# Fitting a nanobody to an acyl-CoA dehydrogenase

An arginine stands on a beta strand of this target, offering a charged tip for hydrogen bonds and a long stem for other side chains to lean against. Nearby lie several valines, a methionine, a second arginine and a serine-rich loop. The protein is listed as an acyl-CoA dehydrogenase from Enterobacterales, and the sequence may be just one domain of it.

Target: MKKIVLTLLLASSFTMAHAGEYVKRNGALSLLTGNGTAEFSINASHGNASGVCNMEGIAESVGAGTGQRNRWAFSDSSSACVAVISELKDGSVNVMTRSCENYCGVSAAGSMDGRYKKK

Starting nanobody: QVQLQESGGGLVQAGGSLRLSCAASGSTVSFLLMGWYRQAPGKQRELLASINASGITKYADSVKDRFTISRDNAKNTVYLQINSLKPEDTAVYYCNSLVFGRGDDTEDYWGQGTQVTVSS

Folding the sequences together gives this model.
Amino acid sequence: MKKIVLTLLLASSFTMAHAGEYVKRNGALSLLTGNGTAEFSINASHGNASGVCNMEGIAESVGAGTGQRNRWAFSDSSSACVAVISELKDGSVNVMTRSCENYCGVSAAGSMDGRYKKK
Amino acid sequence: QVQLQESGGGLVQAGGSLRLSCAASGSTVSFLLMGWYRQAPGKQRELLASINASGITKYADSVKDRFTISRDNAKNTVYLQINSLKPEDTAVYYCNSLVFGRGDDTEDYWGQGTQVTVSS
Repeated sequence: MKKIVLTLLLASSFTMAHAGEYVKRNGALSLLTGNGTAEFSINASHGNASGVCNMEGIAESVGAGTGQRNRWAFSDSSSACVAVISELKDGSVNVMTRSCENYCGVSAAGSMDGRYKKK
Repeated sequence: QVQLQESGGGLVQAGGSLRLSCAASGSTVSFLLMGWYRQAPGKQRELLASINASGITKYADSVKDRFTISRDNAKNTVYLQINSLKPEDTAVYYCNSLVFGRGDDTEDYWGQGTQVTVSS
């Protein structure tokens, strides 16, 4: 009698979580990426002691553009704030925000935007 | 490519109402933020209302009691209901859409505008 052993190989999808710390002049960005999302935390200012921006959230993967490795978009559920977080091919991260002033002291608006380099 | 087309403008007497529509067409589109602006002759373009992808709205203080932005995702259309119109609301009304760019993080698309004229 021949025994036929059928080995069933289960292909499991591994989603790797990646943590990163990024900085620019007067700004810090933390990312935890994986499973199609980026958990982010941004702290930034204009460097004149006139207030800070503090924003955190979960951004969804939205497909990379030209020159990018990854891109995530955040659409706030408590304000009209939106943000785009883009990982560039050199490993730096660009942040663009719109309508996010509610996360900022009056003098700090716009300070979250810009290019953050990996620490 | 995204194209935006406004409609629903026209001549209306003070106290009247209009519903403006902004229909989006073109490639598959994911909108981050859609908004309505207006520009009167000799004035800067001003933001009136916006709606983000989560459906959260924001209004300029000057219009928040009279204007309502809404969205119909099935029709790719954004509306602006404008009530209790005054002669100072006379302007060209523009729709704007913020979408993901190819090389930049985002791109703004604008419609051609629709004229609203409020007579006294």

All structures and binding outcomes here come from computation, and none has been measured. Residues are numbered sequentially along each chain, not by an antibody scheme.

At the start, the nanobody's CDR2 loop meets the target's Ser75 to Ala80, while CDR3 reaches that first arginine, Arg71, and the second, Arg98. A script chooses the edits, and each variant is built on and compared with the baseline, the best design so far.

## Ile56→Val/Leu98→Phe/Asp104→Tyr

What happens when CDR3 gains two rings and CDR2 loses a carbon? The binder's Ile56 rests on the target's Ser77 and Ser79, Leu98 lies against target Arg98, and Asp104 grazes target Gln68 and Arg71.

The variant ranks higher and becomes the baseline. Phe98 spreads over the target's Val82, Val84, Met96 and Arg98, Val56 adds target Ala80, and the Tyr104 backbone hydrogen-bonds to target Arg71. Binder Thr106 also bonds to that arginine. A ring covering hydrophobic surface is a plausible source of the gain, though no edit is tested alone.

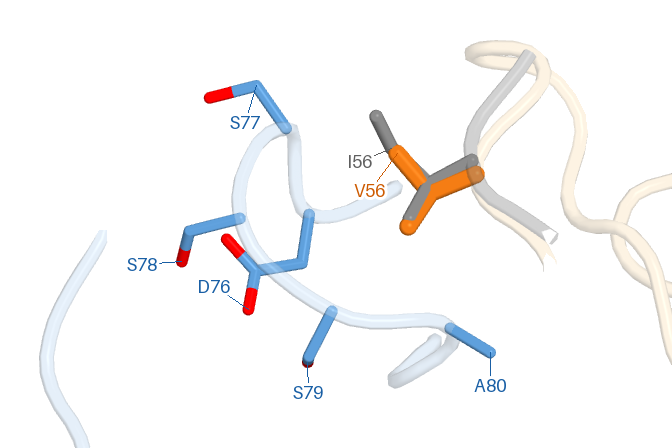
Ile56→Val beside target Asp76 to Ala80, with the old side chain gray, the new one orange and the target's residues blue. Dashes in these pictures mark polar contacts in a single prediction; the description keeps to bonds found in a majority of the models.

## Leu32→Ile

Does it matter where a side chain branches? Leu32, in the binder's CDR1, touches the target's Ala73 and Val82.

It does, as the variant is a poorer predicted binder. Ile32 keeps only Val82, and despite new hydrogen bonds elsewhere, binder Tyr104 and Thr106 lose theirs to target Arg71. Branching nearer the backbone seems to fit this spot less well.

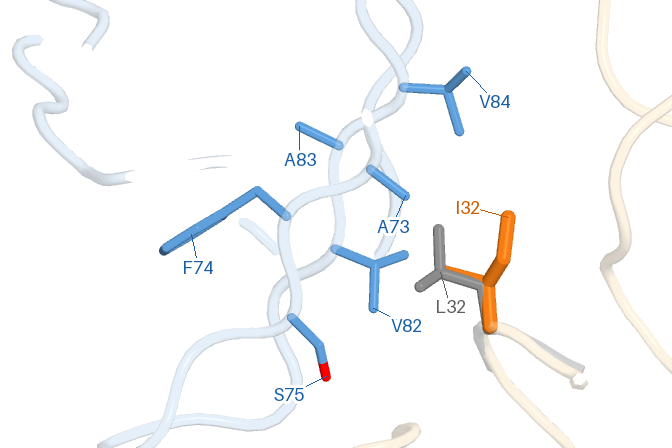
Leu32→Ile with target Ala73 to Ser75 and Val82 to Val84.

## Leu32→Ile/Asn52→Lys

What if a lysine in CDR2 accompanies that isoleucine? Binder Leu32 sits on target Ala73 and Val82. Asn52 hydrogen-bonds to the target's Ser75 and the backbone of Asp76 and Ser79, and touches Ala80.

This pair ranks far lower, and no reliable binding arrangement emerges. The drop exceeds that of Ile32 alone, suggesting that a long, charged lysine cannot stand in for the compact amide.

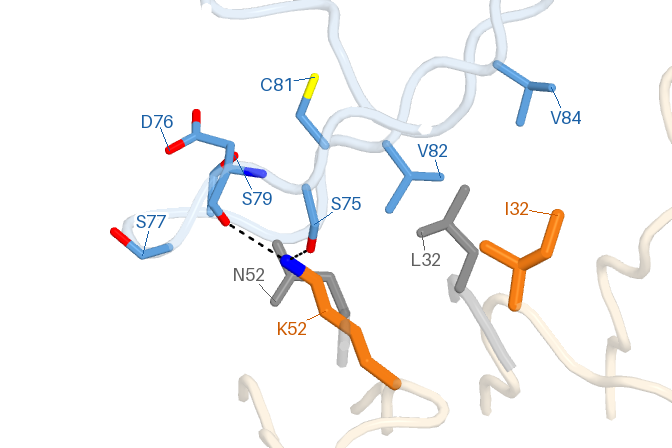
Asn52→Lys/Leu32→Ile near target Ser75, Asp76, Ser79 and Val82.

## Leu32→Lys/Asn52→Tyr

Can these positions take a charge and a ring? Again the binder gives up leucine's contact with target Ala73 and Val82 and asparagine's bonds to the serine-rich loop.

The edits are predicted to be strongly deleterious. The nanobody docks differently, with Lys32 against target Val62, and Tyr52 against target Glu60, Val62 and Ala73 while bonding to the backbone of Ala73 and Ser75. The original arrangement probably cannot accommodate the pair.

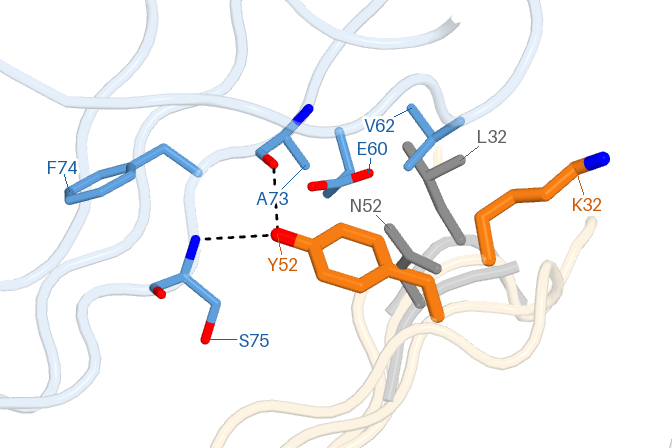
Asn52→Tyr/Leu32→Lys with target Glu60, Val62 and Ala73 to Ser75, the old binder laid onto the new pose.

## Leu33→Ser/Ser54→Lys

How does a more polar pair fare? The binder's Leu33 contacts target Val82 and Arg98, while Ser54 hydrogen-bonds to target Ser75 and the Asp76 backbone.

It ranks far lower, and the model cannot place the nanobody with confidence. Serine may leave hydrophobic surface uncovered, or lysine may sit badly against the loop; the two effects cannot be separated.

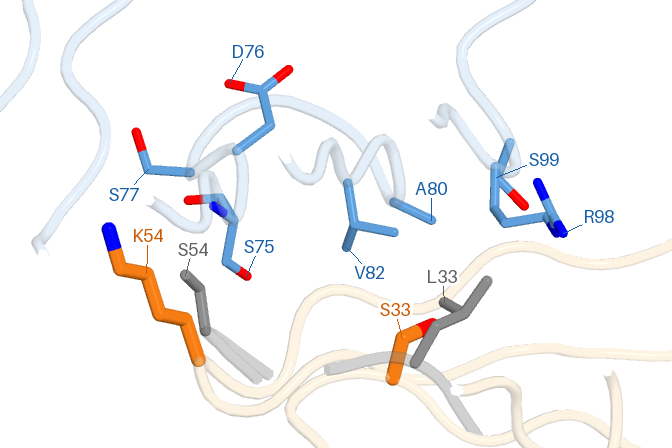
Ser54→Lys/Leu33→Ser near target Ser75 to Ser77, Val82 and Arg98, the variant laid onto the earlier design's pose.

## Ala53→Ile/Ser54→Leu

Can hydrophobic bulk replace hydrogen bonds in CDR2? Binder Ala53 bonds to target Ser75 through its backbone, and Ser54 bonds to Ser75 and Asp76.

Here it can: the variant is a better predicted binder, and both edits join the baseline. Leu54 lies against target Ser75 and Ser77, Ile53 only brushes Ser75, and binder Asn52 loses its Ser75 bond while keeping those to the loop backbone. The lost bonds may have been worth little, since water can satisfy an exposed serine just as well.

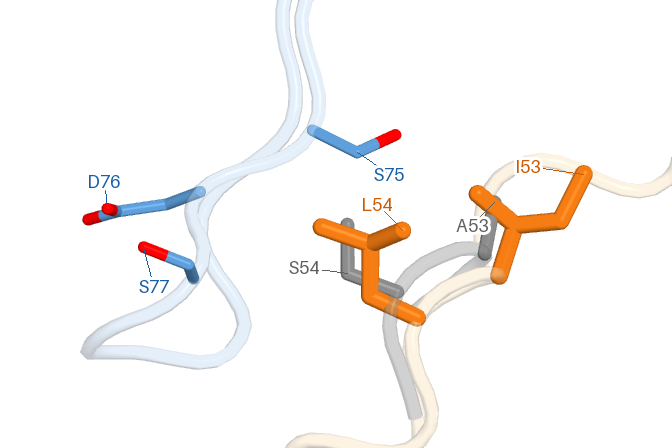
Ser54→Leu/Ala53→Ile beside target Ser75, Asp76 and Ser77.

## Ser50→Asn/Phe100→Arg/Thr106→Ile

What comes of swapping polar and nonpolar roles in CDR3, alongside a small CDR2 edit? Binder Ser50 skims target Ala80 and Ser99, and Phe100 covers target Val62 and Ala73. Thr106 bonds to target Arg71 while touching Val84 and Met96.

The combination ranks lower. Asn50 stays marginal, Arg100 retains only target Val62, and Ile106 only target Met96. Losing threonine's hydroxyl and placing a positive charge near target Arg71 could both contribute.

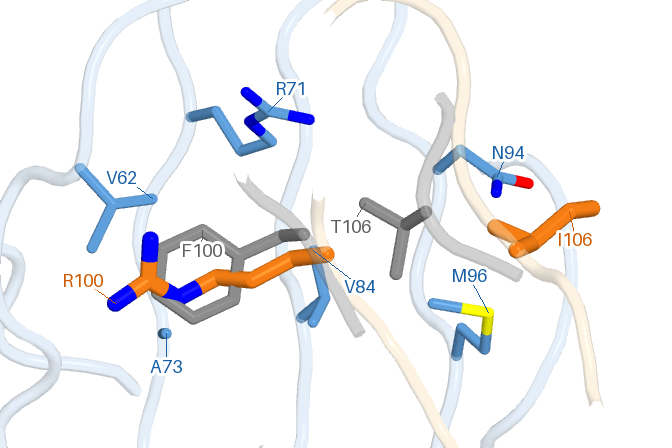
Thr106→Ile/Phe100→Arg with target Val62, Arg71, Ala73, Val84 and Met96.

## Asn52→His/Val56→His/Thr106→Asp

Do two histidines and an acid suit the site? Binder Asn52 holds the backbone of target Asp76 and Ser79, Val56 touches target Ser77, Ser79 and Ala80, and Thr106 links target Arg71, Val84 and Met96.

The result is a much poorer predicted binder, with no dependable docking. The rings may crowd the loop, and aspartate would bring charge to a hydrophobic patch.

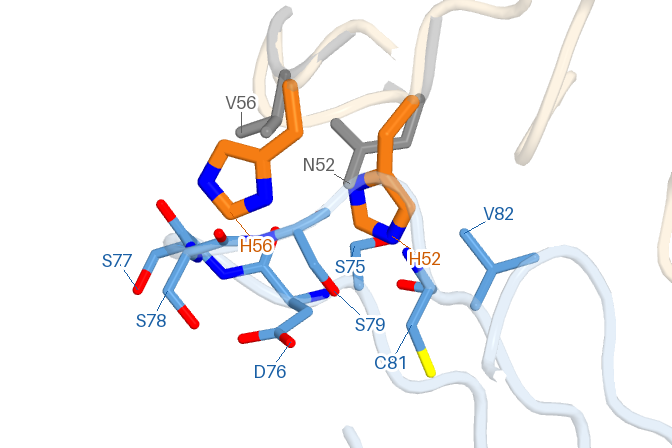
Asn52→His/Val56→His near target Ser75 to Ser79, the variant laid onto the earlier design's pose.

## Leu32→Met/Ser50→Arg/Gly101→Glu

Is there room for three longer side chains? Binder Leu32 touches target Ala73 and Val82, Ser50 is at the edge of target Ala80 and Ser99, and the Gly101 backbone bonds to target Arg71.

Together they rank far lower. Met32 adds target Phe74 and Ser75, and Arg50 bonds to target Ser99. However, the binder's Glu101 has no stable contact, its Thr106 loses target Arg71 and its Phe98 loses target Val84. Disturbing CDR3 probably outweighs the gains.

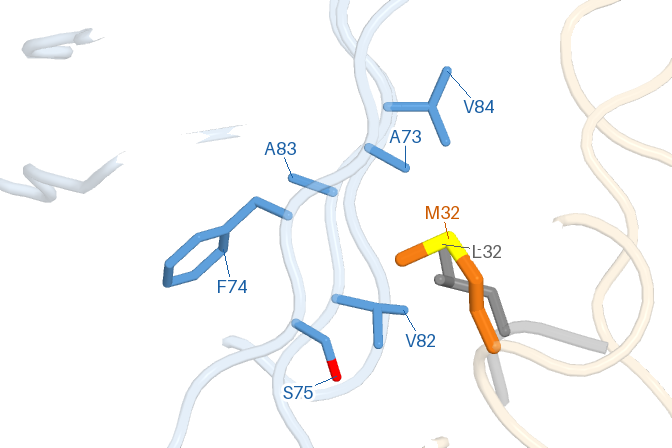
Leu32→Met with target Ala73 to Ser75 and Val82 to Val84.

## Phe100→Val

Does position 100 need its ring? The binder's Phe100 lies across target Val62 and Ala73.

Apparently not, since the edit is predicted to be beneficial and enters the baseline. Val100 touches target Val62 and Arg71, binder Val29 now reaches Val62 too, and the backbone of binder Gly103 bonds to target Thr66. A compact hydrophobic side chain may let the neighboring loops settle closer.

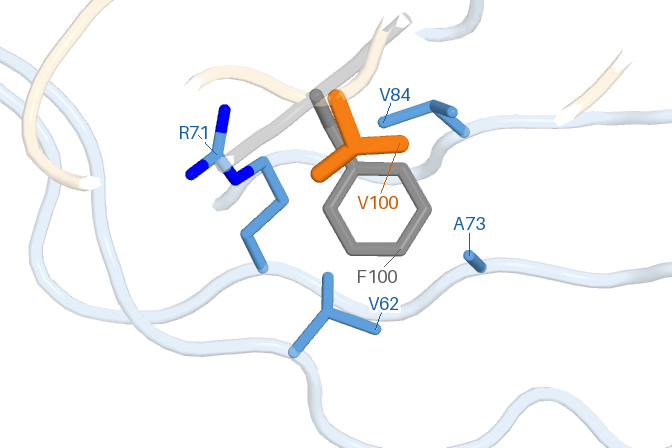
Phe100→Val with target Val62, Arg71, Ala73 and Val84.

## Leu32→Ile/Asn52→His

Can histidine do asparagine's job when paired with Ile32? Binder Asn52 bonds to the backbone of target Asp76 and Ser79, and Leu32 spans target Ala73 and Val82.

The variant ranks far lower. His52 keeps both bonds and touches target Ser75, Ala80 and Val82, but binder Leu54 and Val56 lose target Ser77, and Ile32 again misses target Ala73. Size may therefore matter at 52 as well as bonding, although Ile32 was unfavorable by itself earlier.

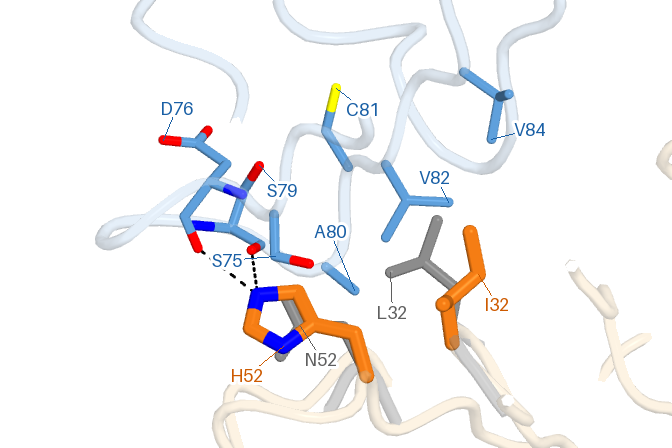
Asn52→His/Leu32→Ile with target Ser75, Asp76, Ser79, Ala80 and Val82.

## Leu32→Phe/Asn52→Leu/Gly101→Ser

What about a ring at 32, a nonpolar residue at 52 and a small side chain at 101? These replace binder residues contacting, respectively, target Ala73 and Val82, the serine-rich loop, and Arg71.

The prediction is strongly deleterious, with no trustworthy complex. Leucine resembles asparagine in size but its side chain cannot hydrogen-bond, which is one possible cause among three.

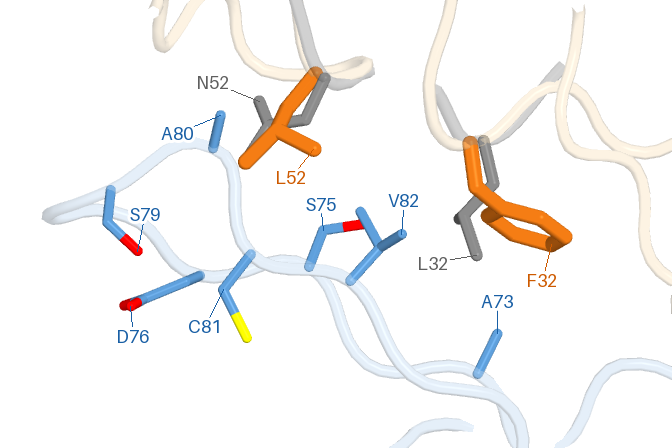
Leu32→Phe/Asn52→Leu near target Ala73, Asp76, Ser79 and Val82, the variant laid onto the earlier design's pose.

## Thr28→Asn/Gly101→Arg/Asp105→Pro

How does CDR3 respond to an arginine and a proline, with an amide added in CDR1? Binder Thr28 has no lasting contact, Gly101 bonds to target Arg71, and Asp105 lightly touches target Thr66 and Arg71.

This is a much poorer predicted binder. Asn28 stays uninvolved, while Arg101 and Pro105 merely graze target Arg71, and the backbone bond from 101 is gone. Charge repulsion or a stiffer loop could be responsible.

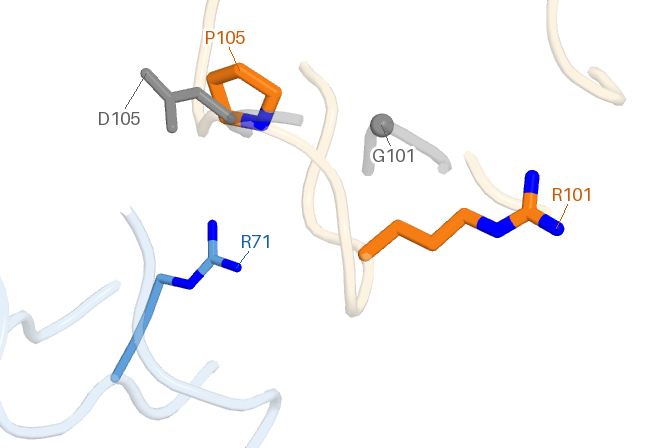
Gly101→Arg/Asp105→Pro beside target Arg71, the old binder laid onto the new pose.

## Leu33→Tyr/Asn52→Ile/Tyr104→Glu

What follows from editing all three CDRs this way? Binder Leu33 touches target Val82 and Arg98, Asn52 holds the target's loop backbone, and Tyr104 bonds through its own backbone to target Arg71.

The variant ranks far lower, and the nanobody shifts. Tyr33 keeps leucine's partners, but Ile52 touches only target Val82, Glu104 makes no consistent contact, and binder Leu32 slides to target Arg71 and Val84. Lost hydrogen bonds on both sides of the site may explain the slip.

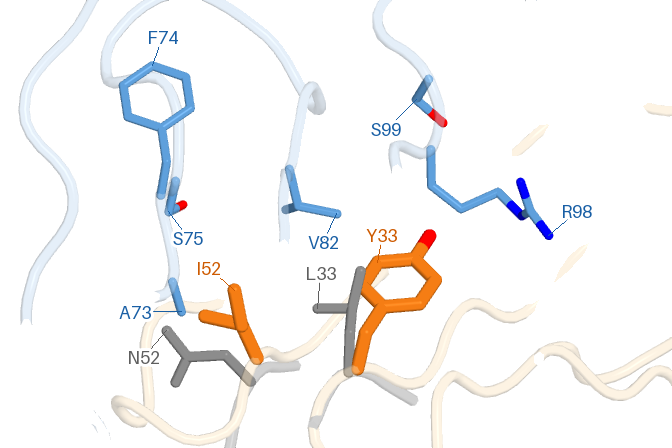
Asn52→Ile/Leu33→Tyr with target Ala73 to Ser75, Val82 and Arg98, the old binder laid onto the new pose.

## Val29→Phe

Would a larger residue matter at this CDR1 position? The binder's Val29 rests against target Val62.

The edit is predicted to be neutral, so valine stays. Phe29 touches target Gly63 instead, apparently trading one peripheral contact for another.

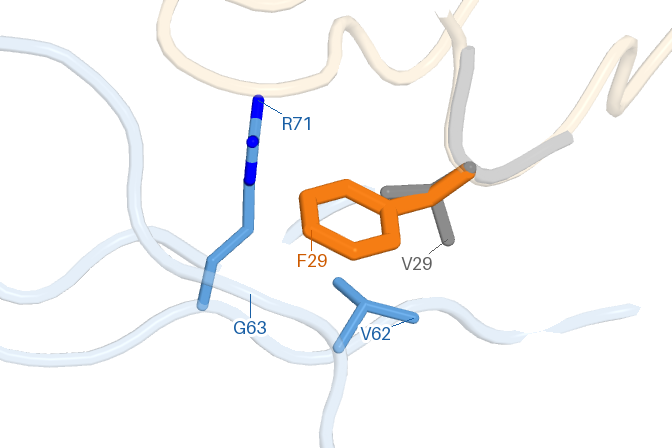
Val29→Phe near target Val62, Gly63 and Arg71.

## Leu54→Val

Does position 54 need leucine's reach? Binder Leu54 lies against target Ser75 and Ser77.

The variant ranks about the same, and the baseline keeps leucine. Val54 touches only Ser75, suggesting that this position's contact with Ser77 contributes little.

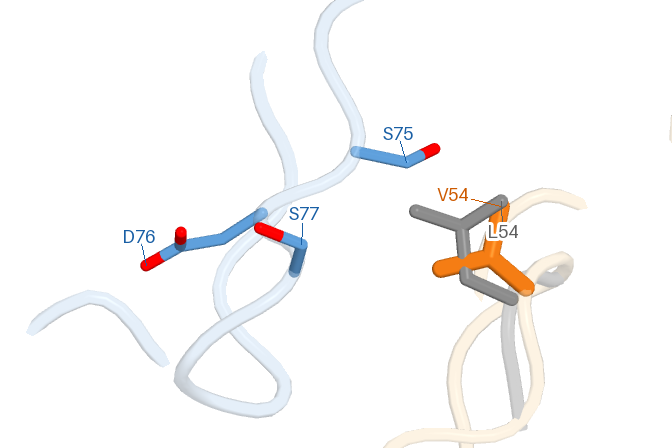
Leu54→Val beside target Ser75, Asp76 and Ser77.

## Leu33→Ile/Thr57→Gly/Asp108→Tyr

Can a ring substitute for a salt bridge, alongside two other edits? Binder Asp108 pairs with target Arg98, Leu33 touches that arginine and target Val82, and Thr57 brushes target Ala80.

The set is predicted to be strongly deleterious. Tyr108 leans on target Arg98 without balancing its charge, Ile33 leaves it for target Ala80 while keeping Val82, and Gly57 remains marginal. Binder Val100 and Gly103 also lose target Arg71 and Thr66, respectively. The missing salt bridge is a likely contributor.

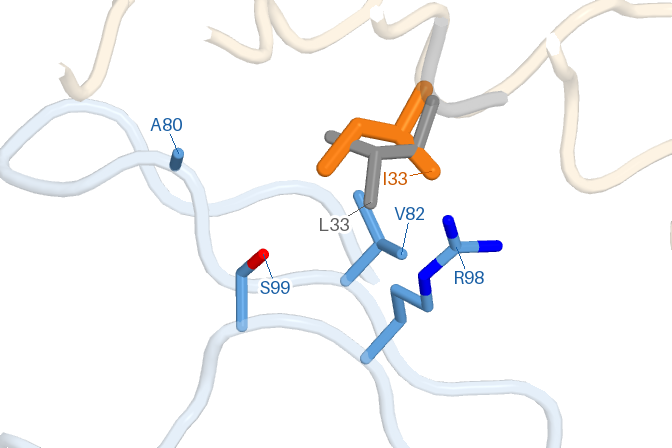
Leu33→Ile with target Ala80, Val82, Arg98 and Ser99.

## Leu54→Gln/Thr106→Lys

How do long polar side chains fare at these positions? Binder Leu54 covers target Ser75 and Ser77, and Thr106 contacts target Arg71, Val84 and Met96.

The pair ranks lower. Gln54 bonds to the backbone of target Ser75 and still touches Ser77, but Lys106 has no stable partner. Lysine is the likelier cause, being a poor match for an arginine and a hydrophobic patch.

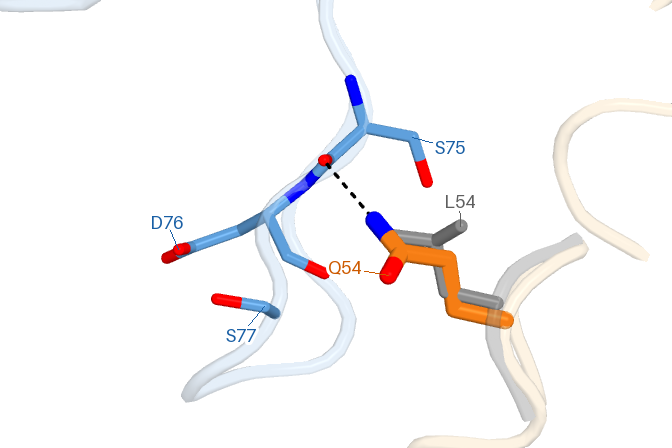
Leu54→Gln beside target Ser75, Asp76 and Ser77.

## The final design

The best design carries Ala53→Ile/Ser54→Leu/Ile56→Val/Leu98→Phe/Phe100→Val/Asp104→Tyr. It is a far better predicted binder than the start, and its interface is modelled with confidence.

Final nanobody: QVQLQESGGGLVQAGGSLRLSCAASGSTVSFLLMGWYRQAPGKQRELLASINILGVTKYADSVKDRFTISRDNAKNTVYLQINSLKPEDTAVYYCNSFVVGRGYDTEDYWGQGTQVTVSS

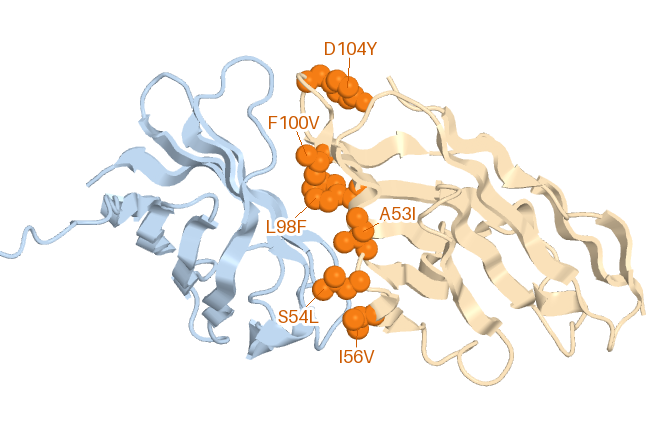
The whole final complex, with the target pale blue, the binder pale orange and the side chains that differ from the start as orange spheres.

## What this target wants

The predictions favor hydrophobic cover over the target's strands: binder Leu32 on Ala73 and Val82, Leu33 on Val82 and Arg98, and Phe98 across Val82, Val84, Met96 and Arg98. Beside target Val62, binder position 100 does better with valine than phenylalanine.

Around that core, they favor specific polar partners. Target Arg71 takes hydrogen bonds from the backbones of binder Gly101 and Tyr104 and from Thr106, whose small side chain also suits the hydrophobic patch. Binder Asp108 forms a salt bridge with target Arg98, as does binder Lys58, never edited, with target Glu101. The serine-rich loop is best met by binder Asn52, with modest hydrophobic residues at 54 and 56. There is some latitude at binder positions 29 and 54.

The predictions argue against isoleucine at binder position 32. Every variant replacing the binder's Leu33, Asn52, Gly101, Thr106 or Asp108 also ranks lower, though always with other edits present, so those are cautions rather than isolated effects. Avoid, in particular, extra contacts that come at the expense of the hydrogen bonds to target Arg71 and the serine-rich loop's backbone.